# Shaping a helical minibinder against CheW

The target is the chemotaxis protein CheW from a Bacillota bacterium.

Target sequence: MDITDIVKQPNGAEEDEEQVQQITFLVDTEEYGVDALQVKEIIRYLPSVKVPNAPEPILGVINFRGEVIPVVDLRRTFGLSPLQIDEFTVIVIAETEGKIFGMAVDRILDMVNVPLSKLNENSGTITKDDRKHLKTMVKINGRLILILDLNKLIAFDTDDLKSLENK

Starting binder: MKKLSKKEILKILDESKKQFEKLYEEFQEAYGDGATSEQRRAYLAFKIMIIITYHQLIYQLKENQ

Predicted starting complex, target first:
Amino acid sequence: MDITDIVKQPNGAEEDEEQVQQITFLVDTEEYGVDALQVKEIIRYLPSVKVPNAPEPILGVINFRGEVIPVVDLRRTFGLSPLQIDEFTVIVIAETEGKIFGMAVDRILDMVNVPLSKLNENSGTITKDDRKHLKTMVKINGRLILILDLNKLIAFDTDDLKSLENK
Amino acid sequence: MKKLSKKEILKILDESKKQFEKLYEEFQEAYGDGATSEQRRAYLAFKIMIIITYHQLIYQLKENQ
Repeated sequence: MDITDIVKQPNGAEEDEEQVQQITFLVDTEEYGVDALQVKEIIRYLPSVKVPNAPEPILGVINFRGEVIPVVDLRRTFGLSPLQIDEFTVIVIAETEGKIFGMAVDRILDMVNVPLSKLNENSGTITKDDRKHLKTMVKINGRLILILDLNKLIAFDTDDLKSLENK
Repeated sequence: MKKLSKKEILKILDESKKQFEKLYEEFQEAYGDGATSEQRRAYLAFKIMIIITYHQLIYQLKENQ
């Protein structure tokens, strides 16, 4: 038995298959996931500053450790009922294609391992307009997790939004 | 889960918040921009555990209302 095999068997996943960690969170009633490598930070909700003429899914901007970043409301993005800010609300700070942004979500749930093969399955089953920002759907430990494609999620120029808040 | 007074729950929530901020400071002091992917994922996993614990305490507070 290879020592590597022992380290790779923490949660009943197939021993020889590469695992990709997903950070999961709740939006409305569904569990969503993003690649943990794309996540920079998780913070408690901070009220965003409204930006005039910002794209529809943008709640506003926040100052995150000296950097002005946009905050996307995932409920608004998915056409769901408005996010109700409470003690569970968090902002997941992510980066994709050199763009840093926050995702306001109902609550953080877990960090799970997902086999790489499941992440690469055909996304053709995710064709509904309200699900166009998904990479795929996976079932892990009896849970359905909707894997986000962050590149599809953001369609705005974060640099322009930062310039509006810079004094 | 142990029933606590409102005052005790608020104290625990404050301590958890301080732990949350301290964890970030320690991570930045130890690794800064040089953190490996493994170190960053471990930090996030521990932070998630703290957040879940904090949410449990908030739920208990609401249950005592």

All structures here, and all judgments of how a change affects binding, are computed rather than measured.

## Around the target's Leu37, Ile42 and Ile108

The first step models R41L, in the binder's second helix, and it appears to enhance binding. Arginine hydrogen-bonds to the target's Gln21 and lies against Ala36 and Leu37. Leucine gives up the bond, keeps the latter contacts and reaches Met111, so this largely greasy patch probably prefers a nonpolar partner. The variant becomes the baseline.

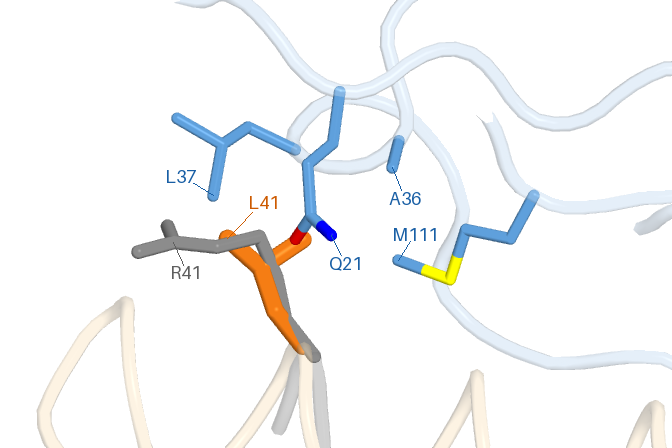
R41L near Gln21, Ala36, Leu37 and Met111, with the old side chain gray, the new one orange and target residues blue. In every panel, a dashed line is a polar contact in that particular model; some don't hold up in repeat predictions, and the text doesn't count them.

If Y24N, Y43N and I51L are introduced together, binding is predicted to weaken greatly. The originals touch the target's Arg65, Glu41 and the Ile42/Ile108 pair, respectively. The variant cannot be placed reliably, so we cannot assign blame, and the baseline stands.

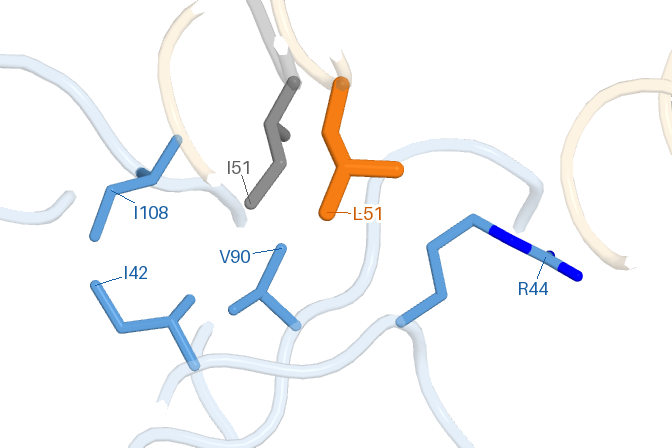
I51L, overlaid on the earlier pose, with target Ile42, Arg44, Val90 and Ile108.

Per the model, K17M with I48M probably enhances recognition. In the first helix, methionine replaces a lysine uncomfortably near the target's Arg44 and rests against that arginine, which also engages the binder's Asp14 and Tyr54. Met48 keeps the isoleucine's contacts with target Ile23, Ile42 and Ile108 and adds Asp110 and Met111. Relieved repulsion and broader packing could both help, and both substitutions are kept.

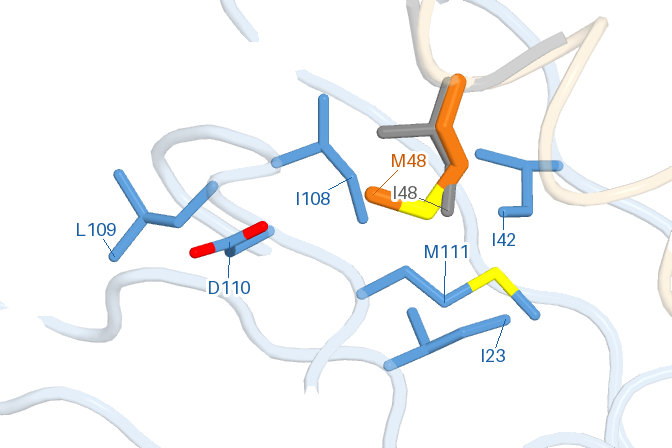
I48M among target Ile23, Ile42, Ile108, Asp110 and Met111.

Next come E25D, S37D and I51L, which appear to strengthen binding. Asp25 forms a salt bridge to the target's Arg65 that the longer glutamate did not hold. Binder positions 37 and 51 keep their respective partners, Leu37 and Ile42, and the binder's Arg40 gains a hydrogen bond to the Leu37 backbone. The bridge is a plausible contributor, though nothing isolates it. All three enter the baseline.

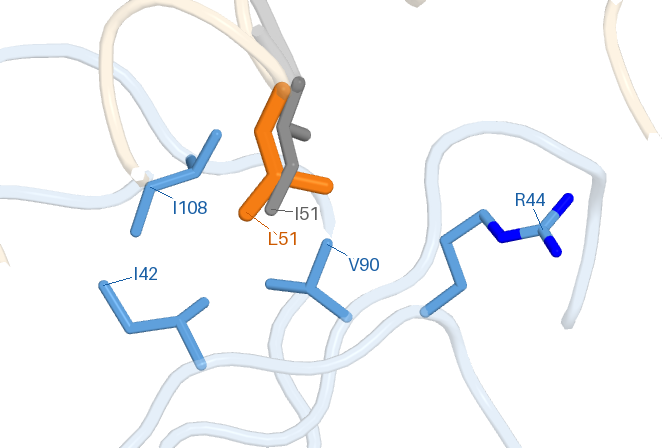
I51L beside target Ile42, Arg44, Val90 and Ile108.

With I52Q, we expect weaker binding. Isoleucine only grazes the target's Ile108 and Leu109, while glutamine hydrogen-bonds to the Leu109 backbone. That bond may not repay the cost of stripping water from an amide, and the isoleucine stays.

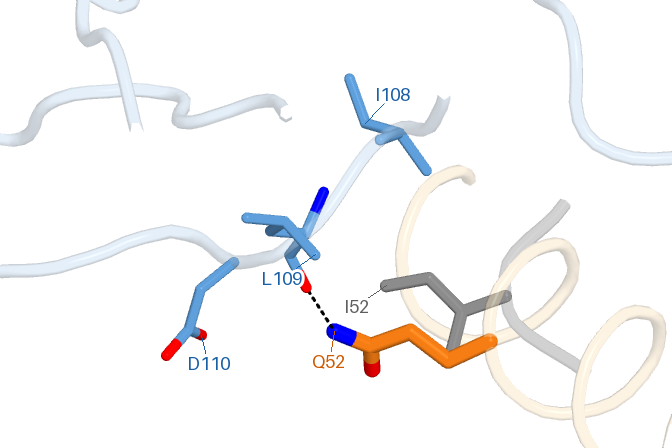
I52Q beside target Ile108, Leu109 and Asp110.

The model suggests that D25R, L44F and L51A severely impair recognition. No dependable pose emerges, leaving only inference. Arginine would face the target's Arg65 with the same charge, phenylalanine might crowd leucine's niche among Ile23, Ala36, Val39 and Met111, and alanine would withdraw from Ile42. None is kept.

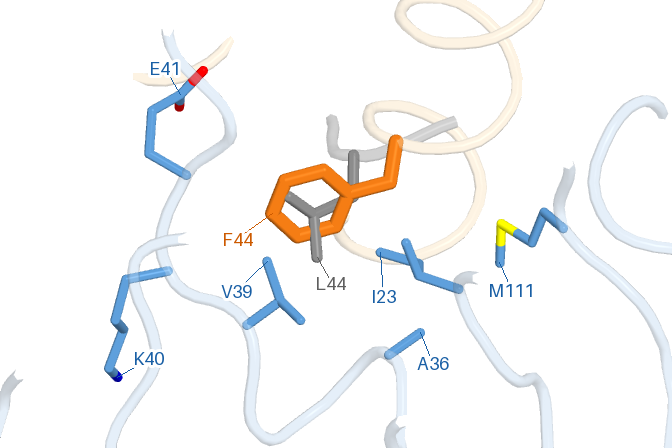
L44F with target Ile23, Ala36, Val39 and Met111.

## The target's polar residues and neighboring hydrophobic surface

Modeled together, Y24P, Q28Y and I58G appear to impair binding badly. Tyr24 spans the target's Glu41, Phe64 and Arg65, whereas proline touches only Glu41. Gly58 all but abandons isoleucine's contacts with Glu87 and Phe88. Tyr28 improves on glutamine's glancing contact, hydrogen-bonding to target Arg65 and the Lys40 backbone, but proline and glycine also tend to destabilize helices. The baseline is unchanged.

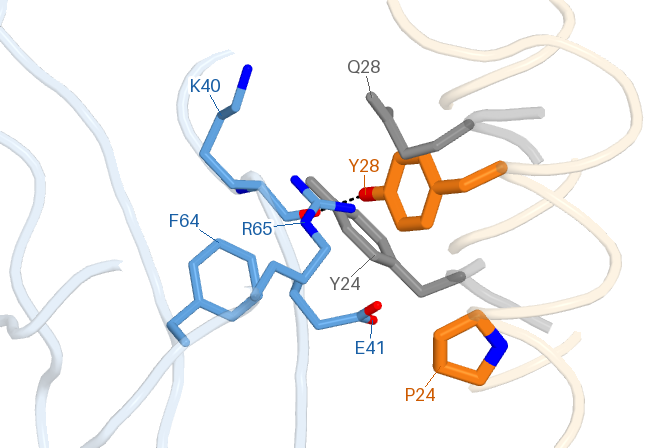
Y24P and Q28Y near target Lys40, Glu41, Phe64 and Arg65.

Introducing L41T, I52L and Y54F should weaken binding considerably. Threonine hydrogen-bonds to the target's Gln21 but loses leucine's hydrophobic contacts, and Phe54, lacking the hydroxyl, lets go of Arg44. Leu52 sits more firmly against target Ile108 and Leu109, apparently too little compensation. The set is dropped.

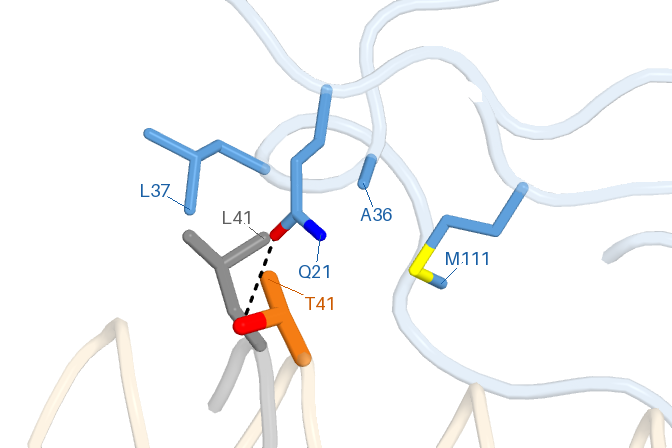
L41T with target Gln21, Ala36, Leu37 and Met111.

In the model, Y43H with K62R probably leaves recognition intact. Arginine preserves lysine's salt bridge to the target's Glu87, while histidine loses tyrosine's hydrogen bond and packing with Glu41. That tyrosine may therefore be dispensable, unless arginine masks the loss. With no gain, we keep the baseline.

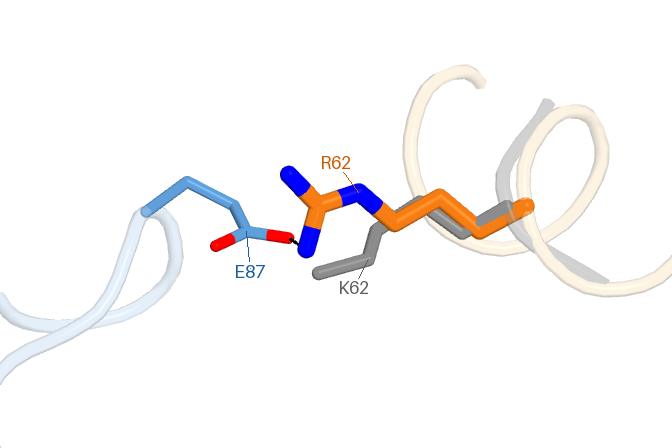
K62R beside target Glu87.

The next step combines Y43E, L44K and L51V, and predicted binding falls sharply. Glu43 makes no lasting contact, and the target's acidic Glu41 would hardly welcome it. Lys44 bonds to the target's Val39 backbone but loses Ala36 and Met111, bringing charge into a nonpolar niche. Val51 trades Ile42 for Ile108. None goes forward.

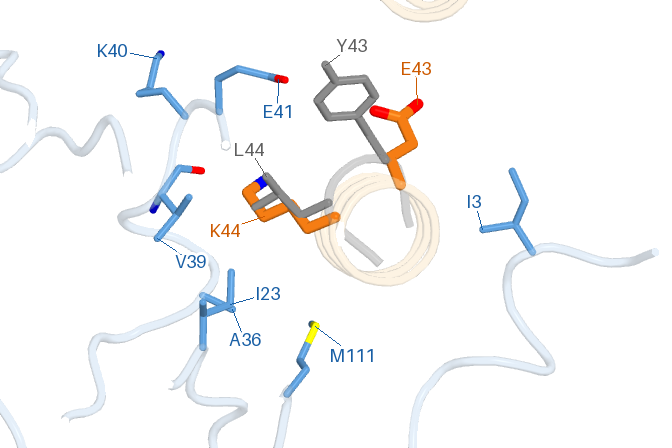
L44K and Y43E near target Ile23, Ala36, Val39, Glu41 and Met111.

If D14Y and H55E are introduced, binding is expected to weaken greatly. Tyr14 exchanges aspartate's salt bridge with the target's Arg44 for contact with Glu87, and the binder's Tyr54 also loses Arg44. Glu55 stays against target Phe88 and pairs with Arg107, but forfeits histidine's hydrogen bond to the Glu87 backbone. The new bridge seems not to cover these losses, so both are discarded.

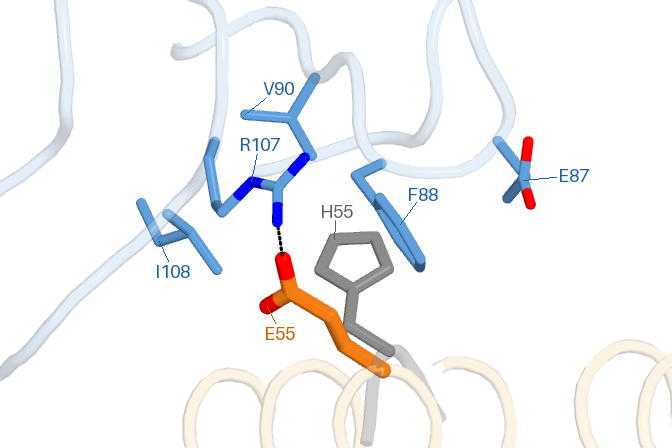
H55E with target Glu87, Phe88 and Arg107.

By the model's account, D25N, L41K and A45I probably damage recognition severely. Neutral Asn25 loses the bridge to the target's Arg65. Lys41 hydrogen-bonds to Gln21 but loses Met111, much like the original arginine, while Ile45 touches Met111 just as alanine did. The baseline holds.

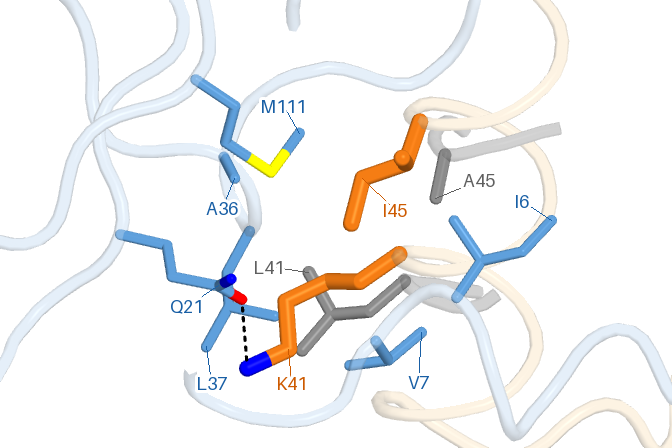
L41K and A45I near target Gln21, Ala36, Leu37 and Met111.

Modeling Y24D with H55Y gives much weaker predicted binding. Asp24 loses the target's Phe64 and Arg65 and puts negative charge beside Glu41. Tyr55 does more than histidine, touching target Phe88, Arg107 and Ile108 and bonding to the Phe88 and Ile108 backbones. Position 24 is thus the likelier culprit, but neither substitution is retained.

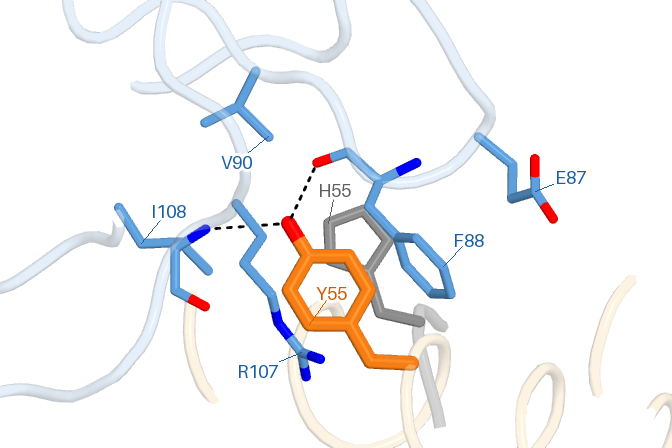
H55Y with target Glu87, Phe88, Arg107 and Ile108.

With H55N alone, binding should weaken. Asparagine still touches the target's Phe88 but misses the Glu87 backbone. The binder's first helix also changes partners, with Lys6 and Leu10 meeting Glu87 as Met17 and Glu21 leave Arg44. Histidine may help seat the whole binder, and it remains.

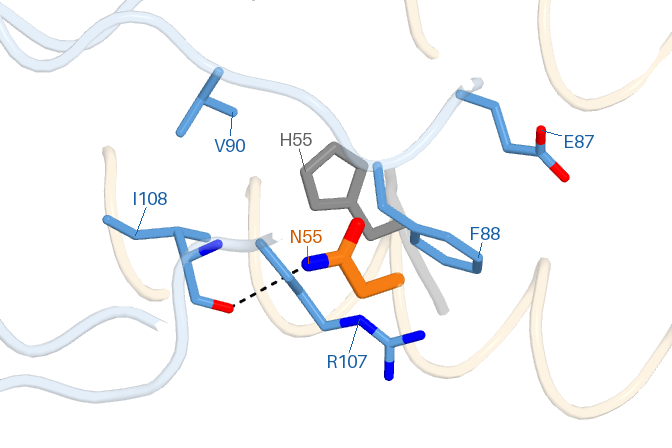
H55N beside target Glu87 and Phe88.

Per the model, K47V probably impairs recognition drastically. The lysine, midway along the second helix, forms a salt bridge with the target's Glu41, and with valine there is no trustworthy placement. Since nothing else is substituted, the lysine looks like an anchor, though valine's poor fit to helices could contribute. Lys47 stays.

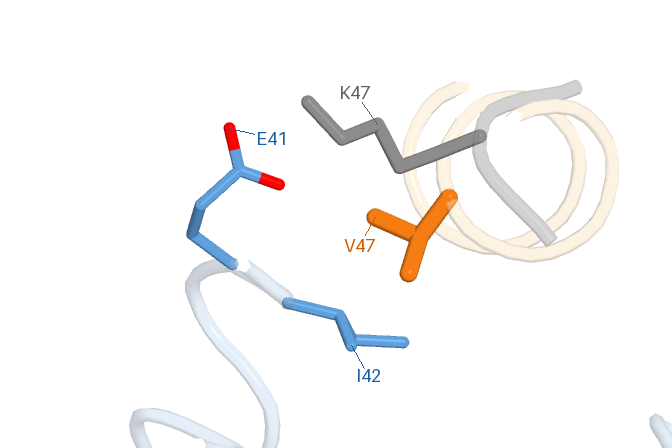
K47V, overlaid on the earlier pose, with target Glu41 and Ile42.

Here we model K18D and Y24V, which appear to impair binding. Asp18 makes a salt bridge to the target's Arg44, which lysine merely brushed, although the binder's Tyr54 loses its hydrogen bond there. Val24 gives up the tyrosine's contacts with target Glu41, Phe64 and Arg65, which may outweigh the bridge. Both are set aside.

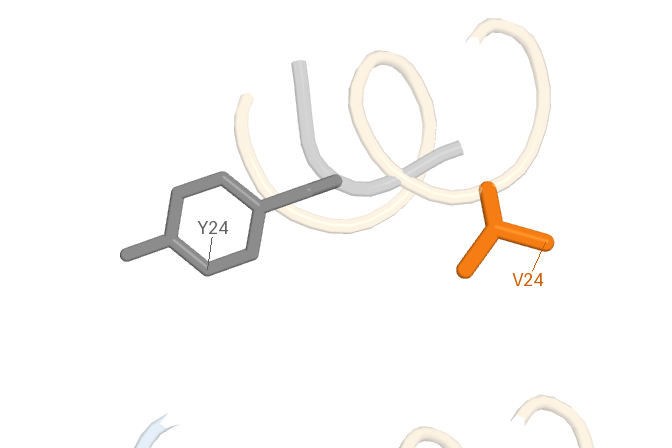
Y24V, with the old binder overlaid on the new pose and no target residue near enough to draw.

If K62H is introduced near the binder's C-terminus, predicted binding weakens. Shorter and mostly neutral, histidine scarcely reaches the target's Glu87, and the salt bridge disappears. Given that arginine was tolerated, a long positive side chain seems to be what counts. The lysine stays.

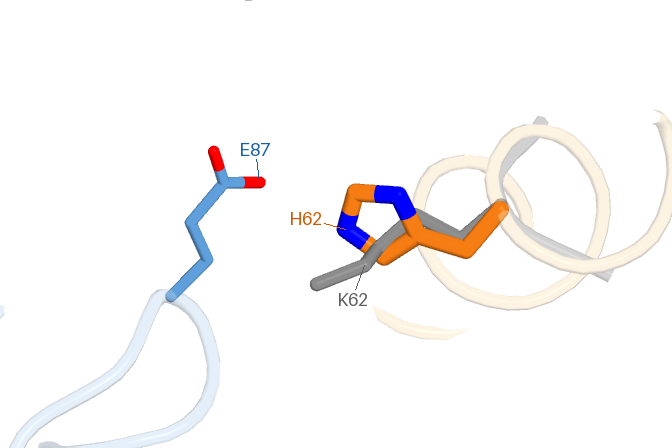
K62H beside target Glu87.

Taken together, Q19E, M48V and Y59E probably enhance recognition in the model. Glu59 keeps tyrosine's contact with the target's Phe88 and adds a salt bridge to Arg107. Val48 retains only Ile108 and Asp110 of methionine's partners, and position 19 has no persistent contact either way. The bridge is the most visible gain, but its share is unknown. All three are carried forward.

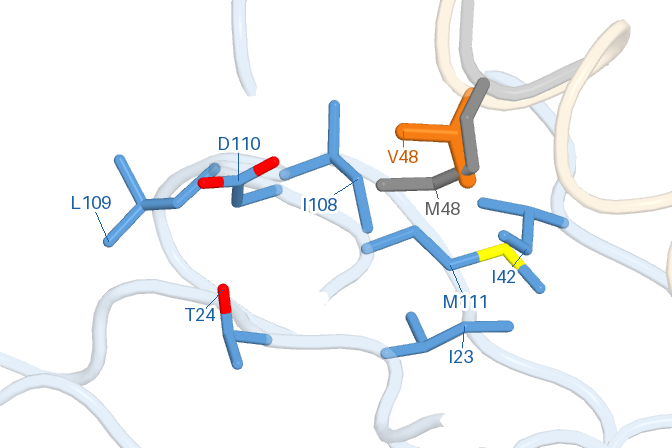
M48V among target Ile23, Ile42, Ile108, Asp110 and Met111.

## What CheW asks of a binder

That variant is the best of the run, with a confidently modeled interface and much stronger predicted binding than the starting design.

Final binder: MKKLSKKEILKILDESMKEFEKLYDEFQEAYGDGATDEQRLAYLAFKVMILITYHQLIEQLKENQ

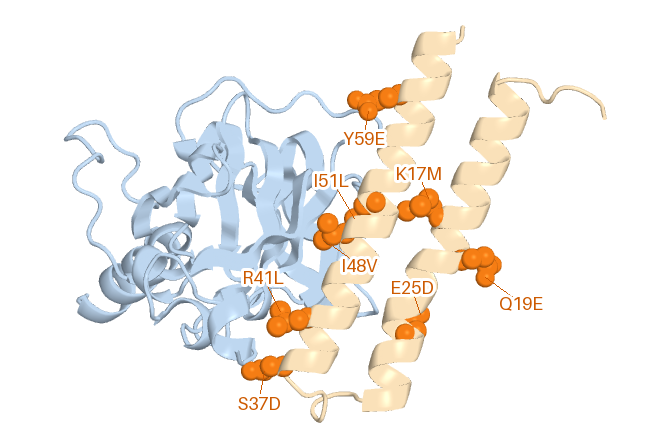
The final complex, with the target pale blue, the binder pale orange and side chains that differ from the start as orange spheres.

The predictions favor a nonpolar strip along the binder's second helix. Leucines at 41 and 44 cover the target's Ala36 and Met111 region, while Val48, Leu51 and Ile52 meet Ile108, Ile42 and Leu109. Binder position 48 apparently need not be large.

Around that strip, they favor complementary charge: binder Lys47 for the target's Glu41, lysine or arginine at 62 for Glu87, Asp14 and Glu21 for Arg44, Asp25 for Arg65 and Glu59 for Arg107. The binder's Tyr24, Tyr54, His55 and Ile58 also look worth preserving. Single substitutions support positions 41, 47, 52, 55 and 62, while the rest depend on combined changes or modeled contacts.

They disfavor polar residues in the strip, like charges facing each other, loss of the ring at 24, and probably helix breakers. Above all, avoid trading an established salt bridge or hydrophobic contact for a stray hydrogen bond.